Minibinder variants against Neurospora crassa ATP synthase subunit delta

The target is mitochondrial ATP synthase subunit delta from Neurospora crassa.

Target sequence: AEAVADKIKLSLSLPHQAIYKSQDVVQVNIPAVSGEMGVLANHVPSIEQLKPGLVEVIEESGSNKQYFLSGGFAVVQPGSKLSINAVEGYALEDFSAEAVRAQIAEAQKIVSGGGSQQDIAEAQVELEVLESLQAVLK

Starting binder sequence: GQLERAQRRLDDAWEETDPDDPADARKLLFWYLVYQLAQHLSDDEAADLIDRMDAPDPAGFIDELIDRERRFFESLVR

This is the structural model for those sequences.
């Protein structure tokens, strides 16, 4: 059925908690692998893989909430529904730039220290996430 | 090679997913993580990683990877 919606029902979930539970919001900006993408009401159905980056939620109040997610998927469904499932994430203001710098140093040590190939691969994936996060922390 | 195999598994999981089913979402996120790791692994190690889903306890492996990511992110917020 076609109704002219002016809001999106957002569900934003991590494996262990929900950040938004089918909540009406105005717009969600997502860091899709295909390119940065703004999702508004009546967006065509779409399935997007997310790279590590900011998800920006523009709430009905006009508030702009920013969450840094480690990657995941976004599904735009008929009826102005958006479901985001991310591996992990926090509100951007929750991150410590100092902790990020420390974890970059630890990951670099592992990459250069000659641990197992899996340890090195994990550290390299962590560095990609950390560098993306560092770039948005200012 | 094995990176393309990992991508196909991710694409297949993607097509099978009901985004409102938590078990489907966890499986999709698992294959996302496997694909990220495979980009930095040798073919032999990527094959081993992918083949663990055929092992007797794939749910334990899924939980291990997701819990590792959770702990990593927890370290960044203080």
């Amino acid at each position: 059925a076609e109704a002219v919606a002016d809001k999106i029902k957002l569900s934003l979930s991590l494996p262990h908690q929900a950040i938004y539970k089918s909540q009406d919001v105005v717009q969600v900006n997502i860091p899709a692998v295909s390119g940065e993408m703004g999702v508004l009401a009546n967006h065509v159905p779409s399935i997007e893989q997310l790279k590590p980056g900011l998800v920006e939620v523009i709430e009905e109040s006009g508030s702009n909430k920013q969450y840094f997610l480690s990657g995941g998927f976004a599904v735009v469904q008929p009826g102005s529904k958006l479901s985001i499932n991310a591996v992990e994430g926090y509100a951007l203001e929750d991150f410590s730039a100092e902790a990020v710098r420390a974890q970059i140093a630890e990951a670099q040590k592992i990459v250069s220290g000659g641990g197992s190939q899996q340890d090195i691969a994990e550290a390299q994936v962590e560095l990609e996430v950390l560098e993306s996060l560092q770039a948005v922390l200012k | 090679g094995q990176l393309e195999r990992a991508q196909r598994r991710l694409d297949d999981a993607w097509e099978e997913t009901d985004p409102d089913d938590p078990a489907d979402a966890r499986k999709l996120l698992f294959w996302y993580l496997v694909y990220q790791l495979a980009q930095h692994l040798s073919d032999d190690e990527a094959a081993d990683l992918i083949d663990r889903m055929d092992a007797p306890d794939p749910a334990g492996f899924i939980d291990e990877l997701i819990d590792r990511e959770r702990r990593f992110f927890e370290s960044l917020v203080r």

All structures and binding effects described here are computed predictions, not measurements.

Design 1. F73M+S75R alters binder helix 4. Binder Phe73 lies against a broad target patch that includes Phe68, Tyr90, Phe95 and Val129, while Ser75 only grazes target Ala99 and Gln103. With these mutations, engagement is predicted to be enhanced over the starting binder, and the design becomes the parent, the best so far and the basis for further mutation. Met73 keeps the aromatic neighbors, and Arg75 forms a hydrogen bond to target Gln103 and a salt bridge to Glu126. Either methionine's flexibility or arginine's reach could account for the gain.

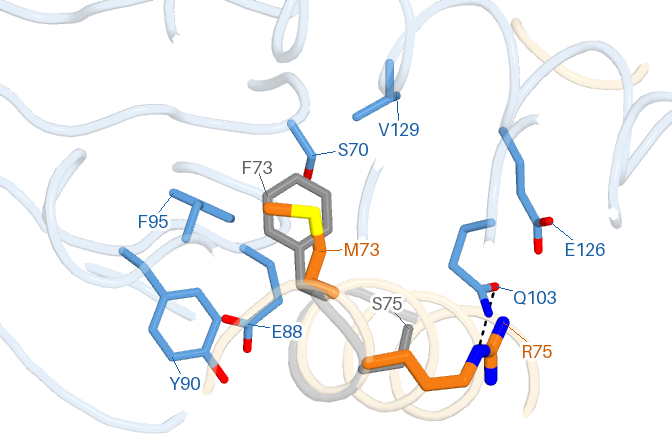
F73M+S75R, with old side chains in gray, new ones in orange, and target residues including Tyr90, Phe95, Gln103 and Glu126 in blue. In every panel, a dashed line is a polar contact in that particular model; the text goes by what most predictions agree on, which may be fewer bonds.

Design 2. In L28T+E45A+E69H, the outgoing Leu28 touches target Phe73, Glu45 touches target Gln117, and Glu69 meets target Val87 and hydrogen-bonds to Ser70. Predicted binding improves, and all three mutations are carried forward. Thr28 stays on target Phe73, Ala45 largely withdraws, and His69 keeps the hydrogen bond while adding contact with target Glu88. Removing two negative charges may suit this acidic target, although no mutation is tested alone.

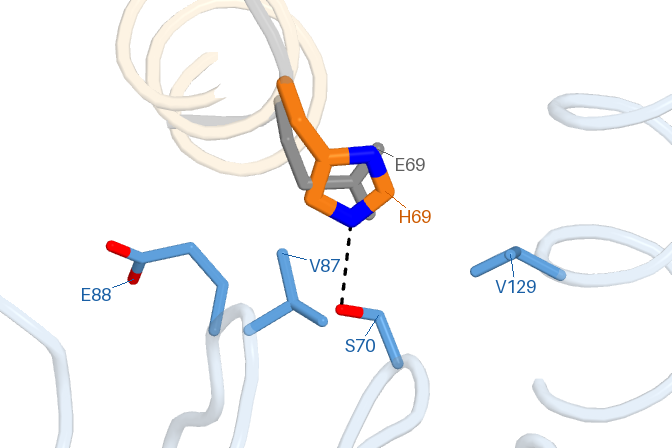
E69H with target Ser70, Val87, Glu88 and Val129.

Design 3. R26I+Y32I changes binder helix 2. Arg26 scarcely reaches target Pro15, whereas Tyr32 rests on target Gln49, Gly71, Gly72 and Val87 and hydrogen-bonds to the Leu50 backbone. The pair weakens modelled binding, so the parent stands. Ile26 contacts target Pro15, and Ile32 meets only target Gly72 and Phe73. A short, branched side chain probably cannot replace the tyrosine's flat ring and hydroxyl.

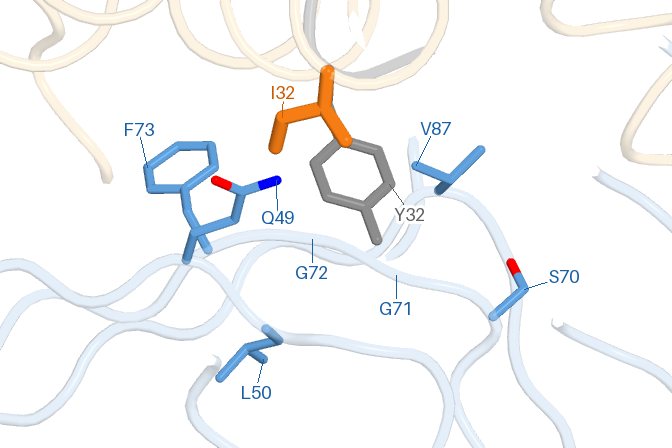
Y32I with target Gln49, Leu50, Gly71, Gly72, Phe73 and Val87.

Design 4. L37P+V77R replaces Leu37, which sits on target Ala121, Glu122 and Val125, and Val77, which sits on target Tyr90, Asp94 and Phe95. Set against the parent, the variant is far inferior in predicted binding and is dropped. Pro37 contacts target Gln124, Val125 and Glu128, while Arg77 forms a salt bridge with target Asp94 but leaves Phe95. Proline lacks the amide hydrogen a helix needs and likely disturbs binder helix 2, though lost nonpolar contact at position 77 may also matter.

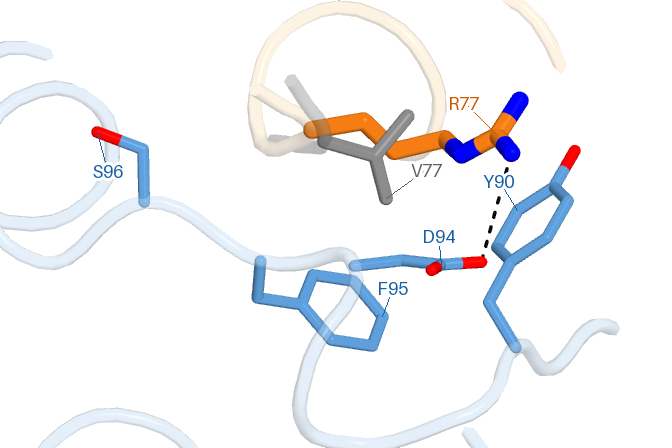
V77R with target Tyr90, Asp94, Phe95 and Ser96.

Design 5. In T28L+H40Y+D51E+M73F, the parent's Thr28 touches target Phe73, and Asp51 has no lasting target partner. His40 lies on target Ala121 and Gln124 and hydrogen-bonds to Glu128, while Met73 meets target Ser70, Glu88, Tyr90 and Phe95. Relative to the parent, the computed association weakens, and none of the mutations is kept. Tyr40 retains the hydrogen bond, and both it and binder Phe73 touch more of the target. Wider contact thus need not help, and the contacts do not explain the decline.

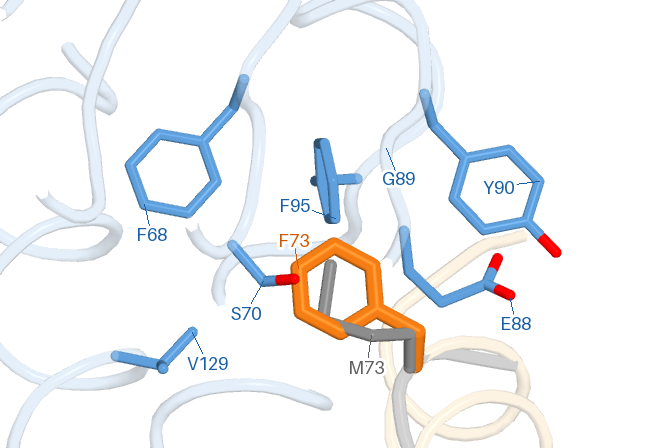
M73F with target Phe68, Tyr90, Phe95, Val129 and neighboring residues.

Design 6. H40L+R70Y removes His40, the partner of target Glu128, and Arg70, which lies against target His16 and Glu88. Predicted binding deteriorates sharply, and the parent is retained. Both new side chains keep their packing partners, but Leu40 cannot hydrogen-bond, and binder Gln36 engages target Glu128 instead. The cost may come from losing histidine's polar contact, arginine's positive charge beside target Glu88, or both.

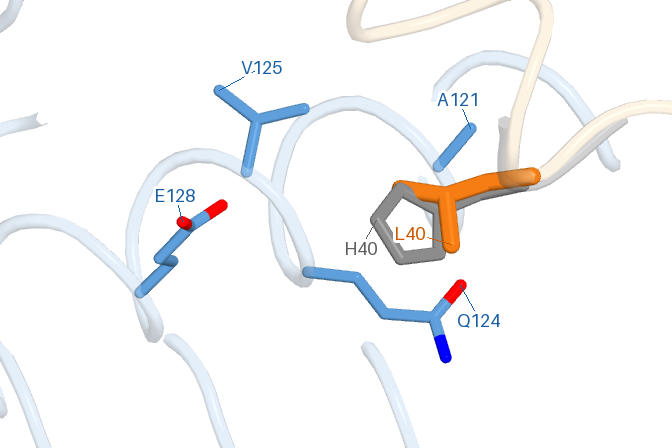
H40L with target Ala121, Gln124, Val125 and Glu128.

Design 7. Y32M+L33M+L41E+H69F changes three binder residues that share target Val87, along with Leu41, which touches target Gln117 and Ala121. If the binder takes on this set, engagement is expected to be greatly impaired, so it is discarded. Met32 loses the hydrogen bond to target Leu50, Phe69 loses the one to target Ser70, and Glu41 leaves target Gln117. Met33 still reaches target Val87. The missing hydrogen bonds and a charge in place of leucine are all plausible causes.

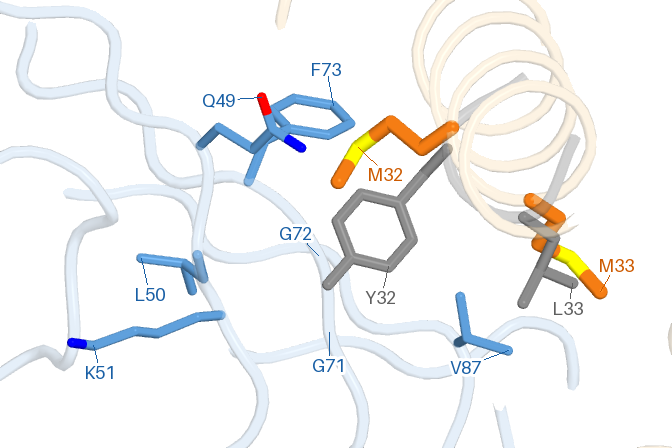
Y32M+L33M with target Gln49, Leu50, Gly72, Phe73 and Val87.

Design 8. Y35F+E74Q affects the edge of the interface, where Tyr35 brushes target Gln49 and Glu74 brushes target Tyr90. Predicted binding holds at about the same level, and the parent stays. Phe35 and Gln74 make equally faint contacts, suggesting that neither the hydroxyl nor the charge contributes much.

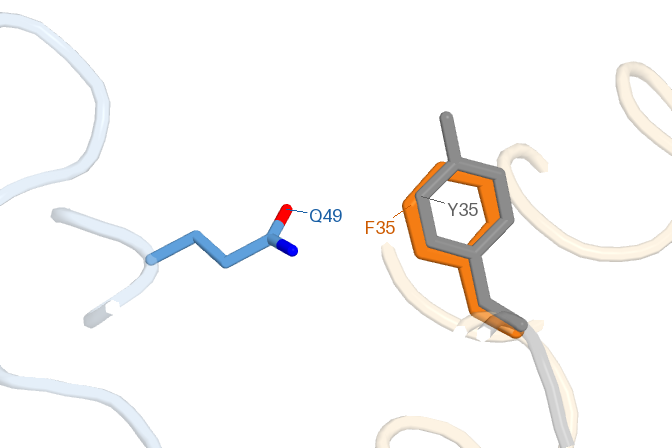
Y35F with target Gln49.

Design 9. T17S+H69E replaces Thr17, which rests on target Phe73, and His69, which touches target Val87 and Glu88 and hydrogen-bonds to Ser70. The pair leaves modelled binding essentially as it is and is not adopted. Ser17 hardly reaches the target, and Glu69 keeps only target Val87. Binder Arg75 regains a salt bridge to target Glu126 that lapses in design 2, perhaps offsetting these losses. The result cautions against crediting that design's gain to His69 alone.

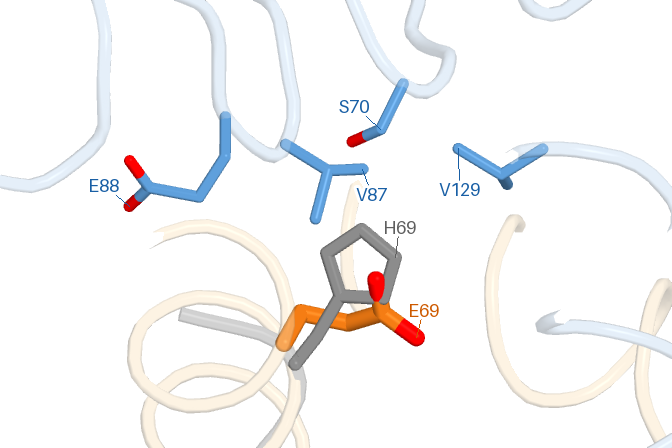
H69E with target Ser70, Val87, Glu88 and Val129.

Design 10. L10F+W14M alters binder helix 1, where Leu10 skims target Gln49 and Trp14 lies on target Ile47 and Gln49. Compared with the parent, the variant has superior predicted binding and takes its place. Phe10 settles against target Gln49, and Met14 contacts target Ile47 and Phe73. A flexible methionine may fit these nonpolar strand residues better than a rigid indole does.

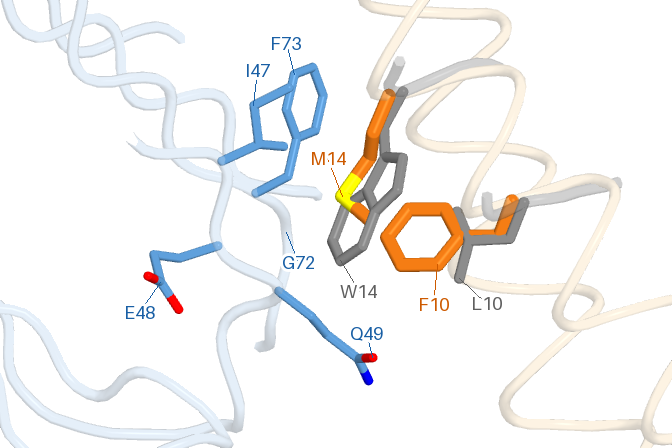
L10F+W14M with target Ile47, Glu48, Gln49, Gly72 and Phe73.

Design 11. Y32E+F72I replaces Tyr32, the partner of the target Leu50 backbone, and Phe72, which covers target Glu126, Val129 and Leu130. The computed association is much weaker than that of the parent, which is retained. Glu32 hydrogen-bonds to the target Gly72 backbone but gives up Gln49, Leu50 and Val87. Ile72 gains a backbone hydrogen bond to target Glu88 but loses Leu130. The new polar contacts apparently cannot make up for the two aromatic rings.

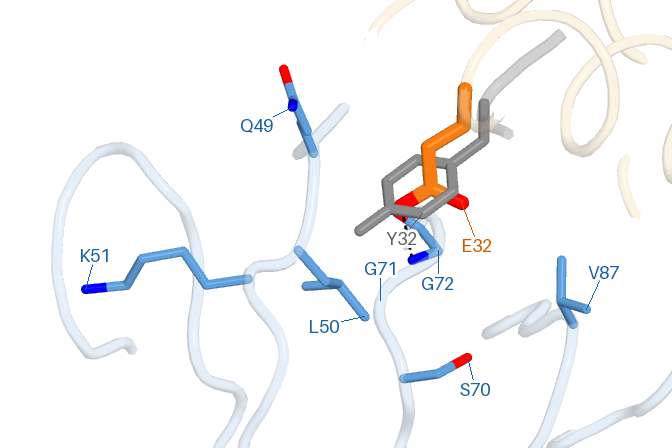
Y32E with target Gln49, Leu50, Gly71, Gly72 and Val87.

Design 12. F10L+S42D changes Phe10, which touches target Gln49, and Ser42, which hydrogen-bonds to target Gln117 through both backbone and side chain. Predicted binding holds roughly steady, and the parent is unchanged. Leu10 and Asp42 reproduce those contacts. Unless the two mutations cancel, the ring at position 10 matters little, making W14M the likelier source of the gain in design 10.

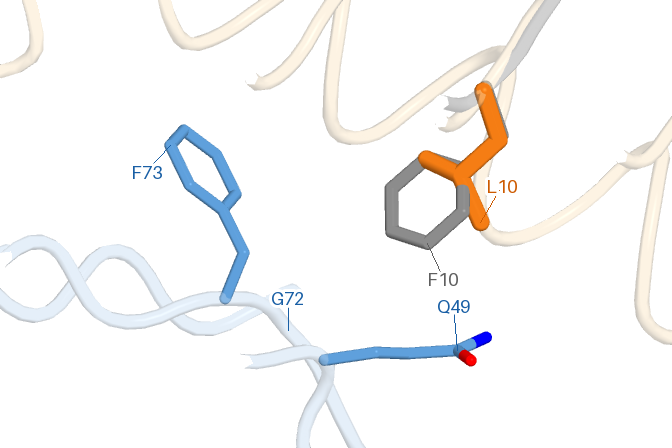
F10L with target Gln49, Gly72 and Phe73.

Design 13. In D12R+E15R+F30G+Q36A, the outgoing Asp12 and Phe30 make no persistent target contact, Glu15 grazes target Ile47, and Gln36 lies on target Val125. With these mutations, engagement is predicted to be enhanced, and all four are kept. Arg15 now rests on target Ile47 and Ala36 keeps target Val125, while Arg12 and Gly30 remain off the interface. Added positive charge may complement the acidic target, and alanine may suit the nonpolar valine, but the contacts suggest no role for Gly30.

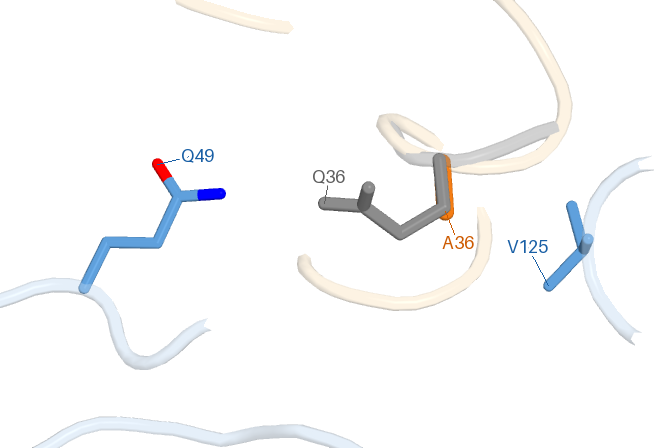
Q36A with target Gln49 and Val125.

Design 14. M14Y+R70Y replaces Met14, now on target Ile47, Gln49 and Phe73, and Arg70, which touches target Glu88 and hydrogen-bonds to His16. Predicted binding worsens, and the parent stands. Tyr14 keeps the same partners, whereas Tyr70 loses target His16. R70Y also accompanies the decline in design 6, which suggests that arginine is preferred, though a ring at position 14 may carry its own cost.

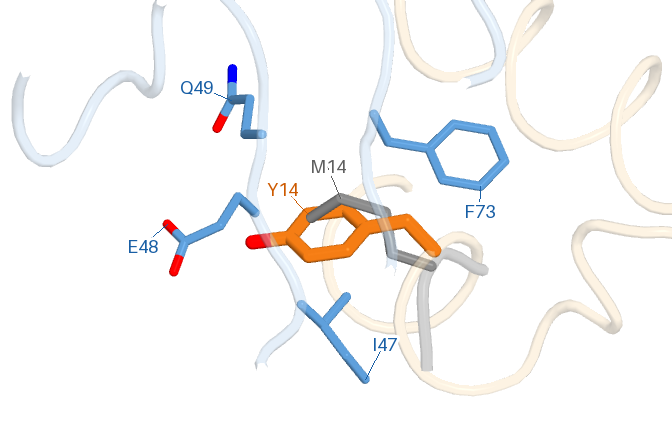
M14Y with target Ile47, Glu48, Gln49 and Phe73.

Design 13 is the best overall, with a confidently modelled interface and predicted binding far better than that of the starting binder. It carries L10F+D12R+W14M+E15R+L28T+F30G+Q36A+E45A+E69H+F73M+S75R.

Final binder sequence: GQLERAQRRFDRAMRETDPDDPADARKTLGWYLVYALAQHLSDDAAADLIDRMDAPDPAGFIDELIDRHRRFMERLVR

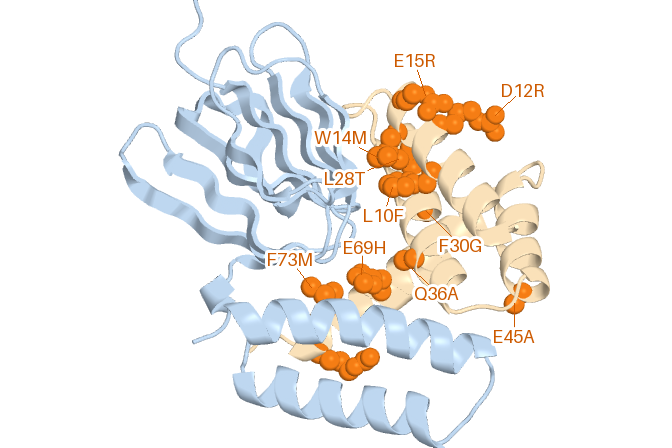
The final complex, with the target in pale blue, the binder in pale orange, and side chains that differ from the start as orange spheres.

The predictions favor a binder that covers both the target's strands and its helices, although every preference is inferred from combined mutations. On the strands, they favor binder Tyr32, whose ring lies over target Gly71 and Gly72 and whose hydroxyl reaches the Leu50 backbone, and a flexible, nonpolar Met14 beside target Ile47 and Phe73. Along the helices and adjoining loops, they favor nonpolar binder residues at 37, 72, 73 and 77. Polar support comes from His40 at target Glu128, Arg70 at target His16 and Glu88, and Arg75 at target Gln103, and every improved design carries less net negative charge than its parent. Binder positions 10, 17, 35, 42 and 74 appear to tolerate modest changes, and 69 accepts histidine or glutamate. The predictions disfavor proline within helix 2, replacement of Tyr32 or His40, and tyrosine at position 70.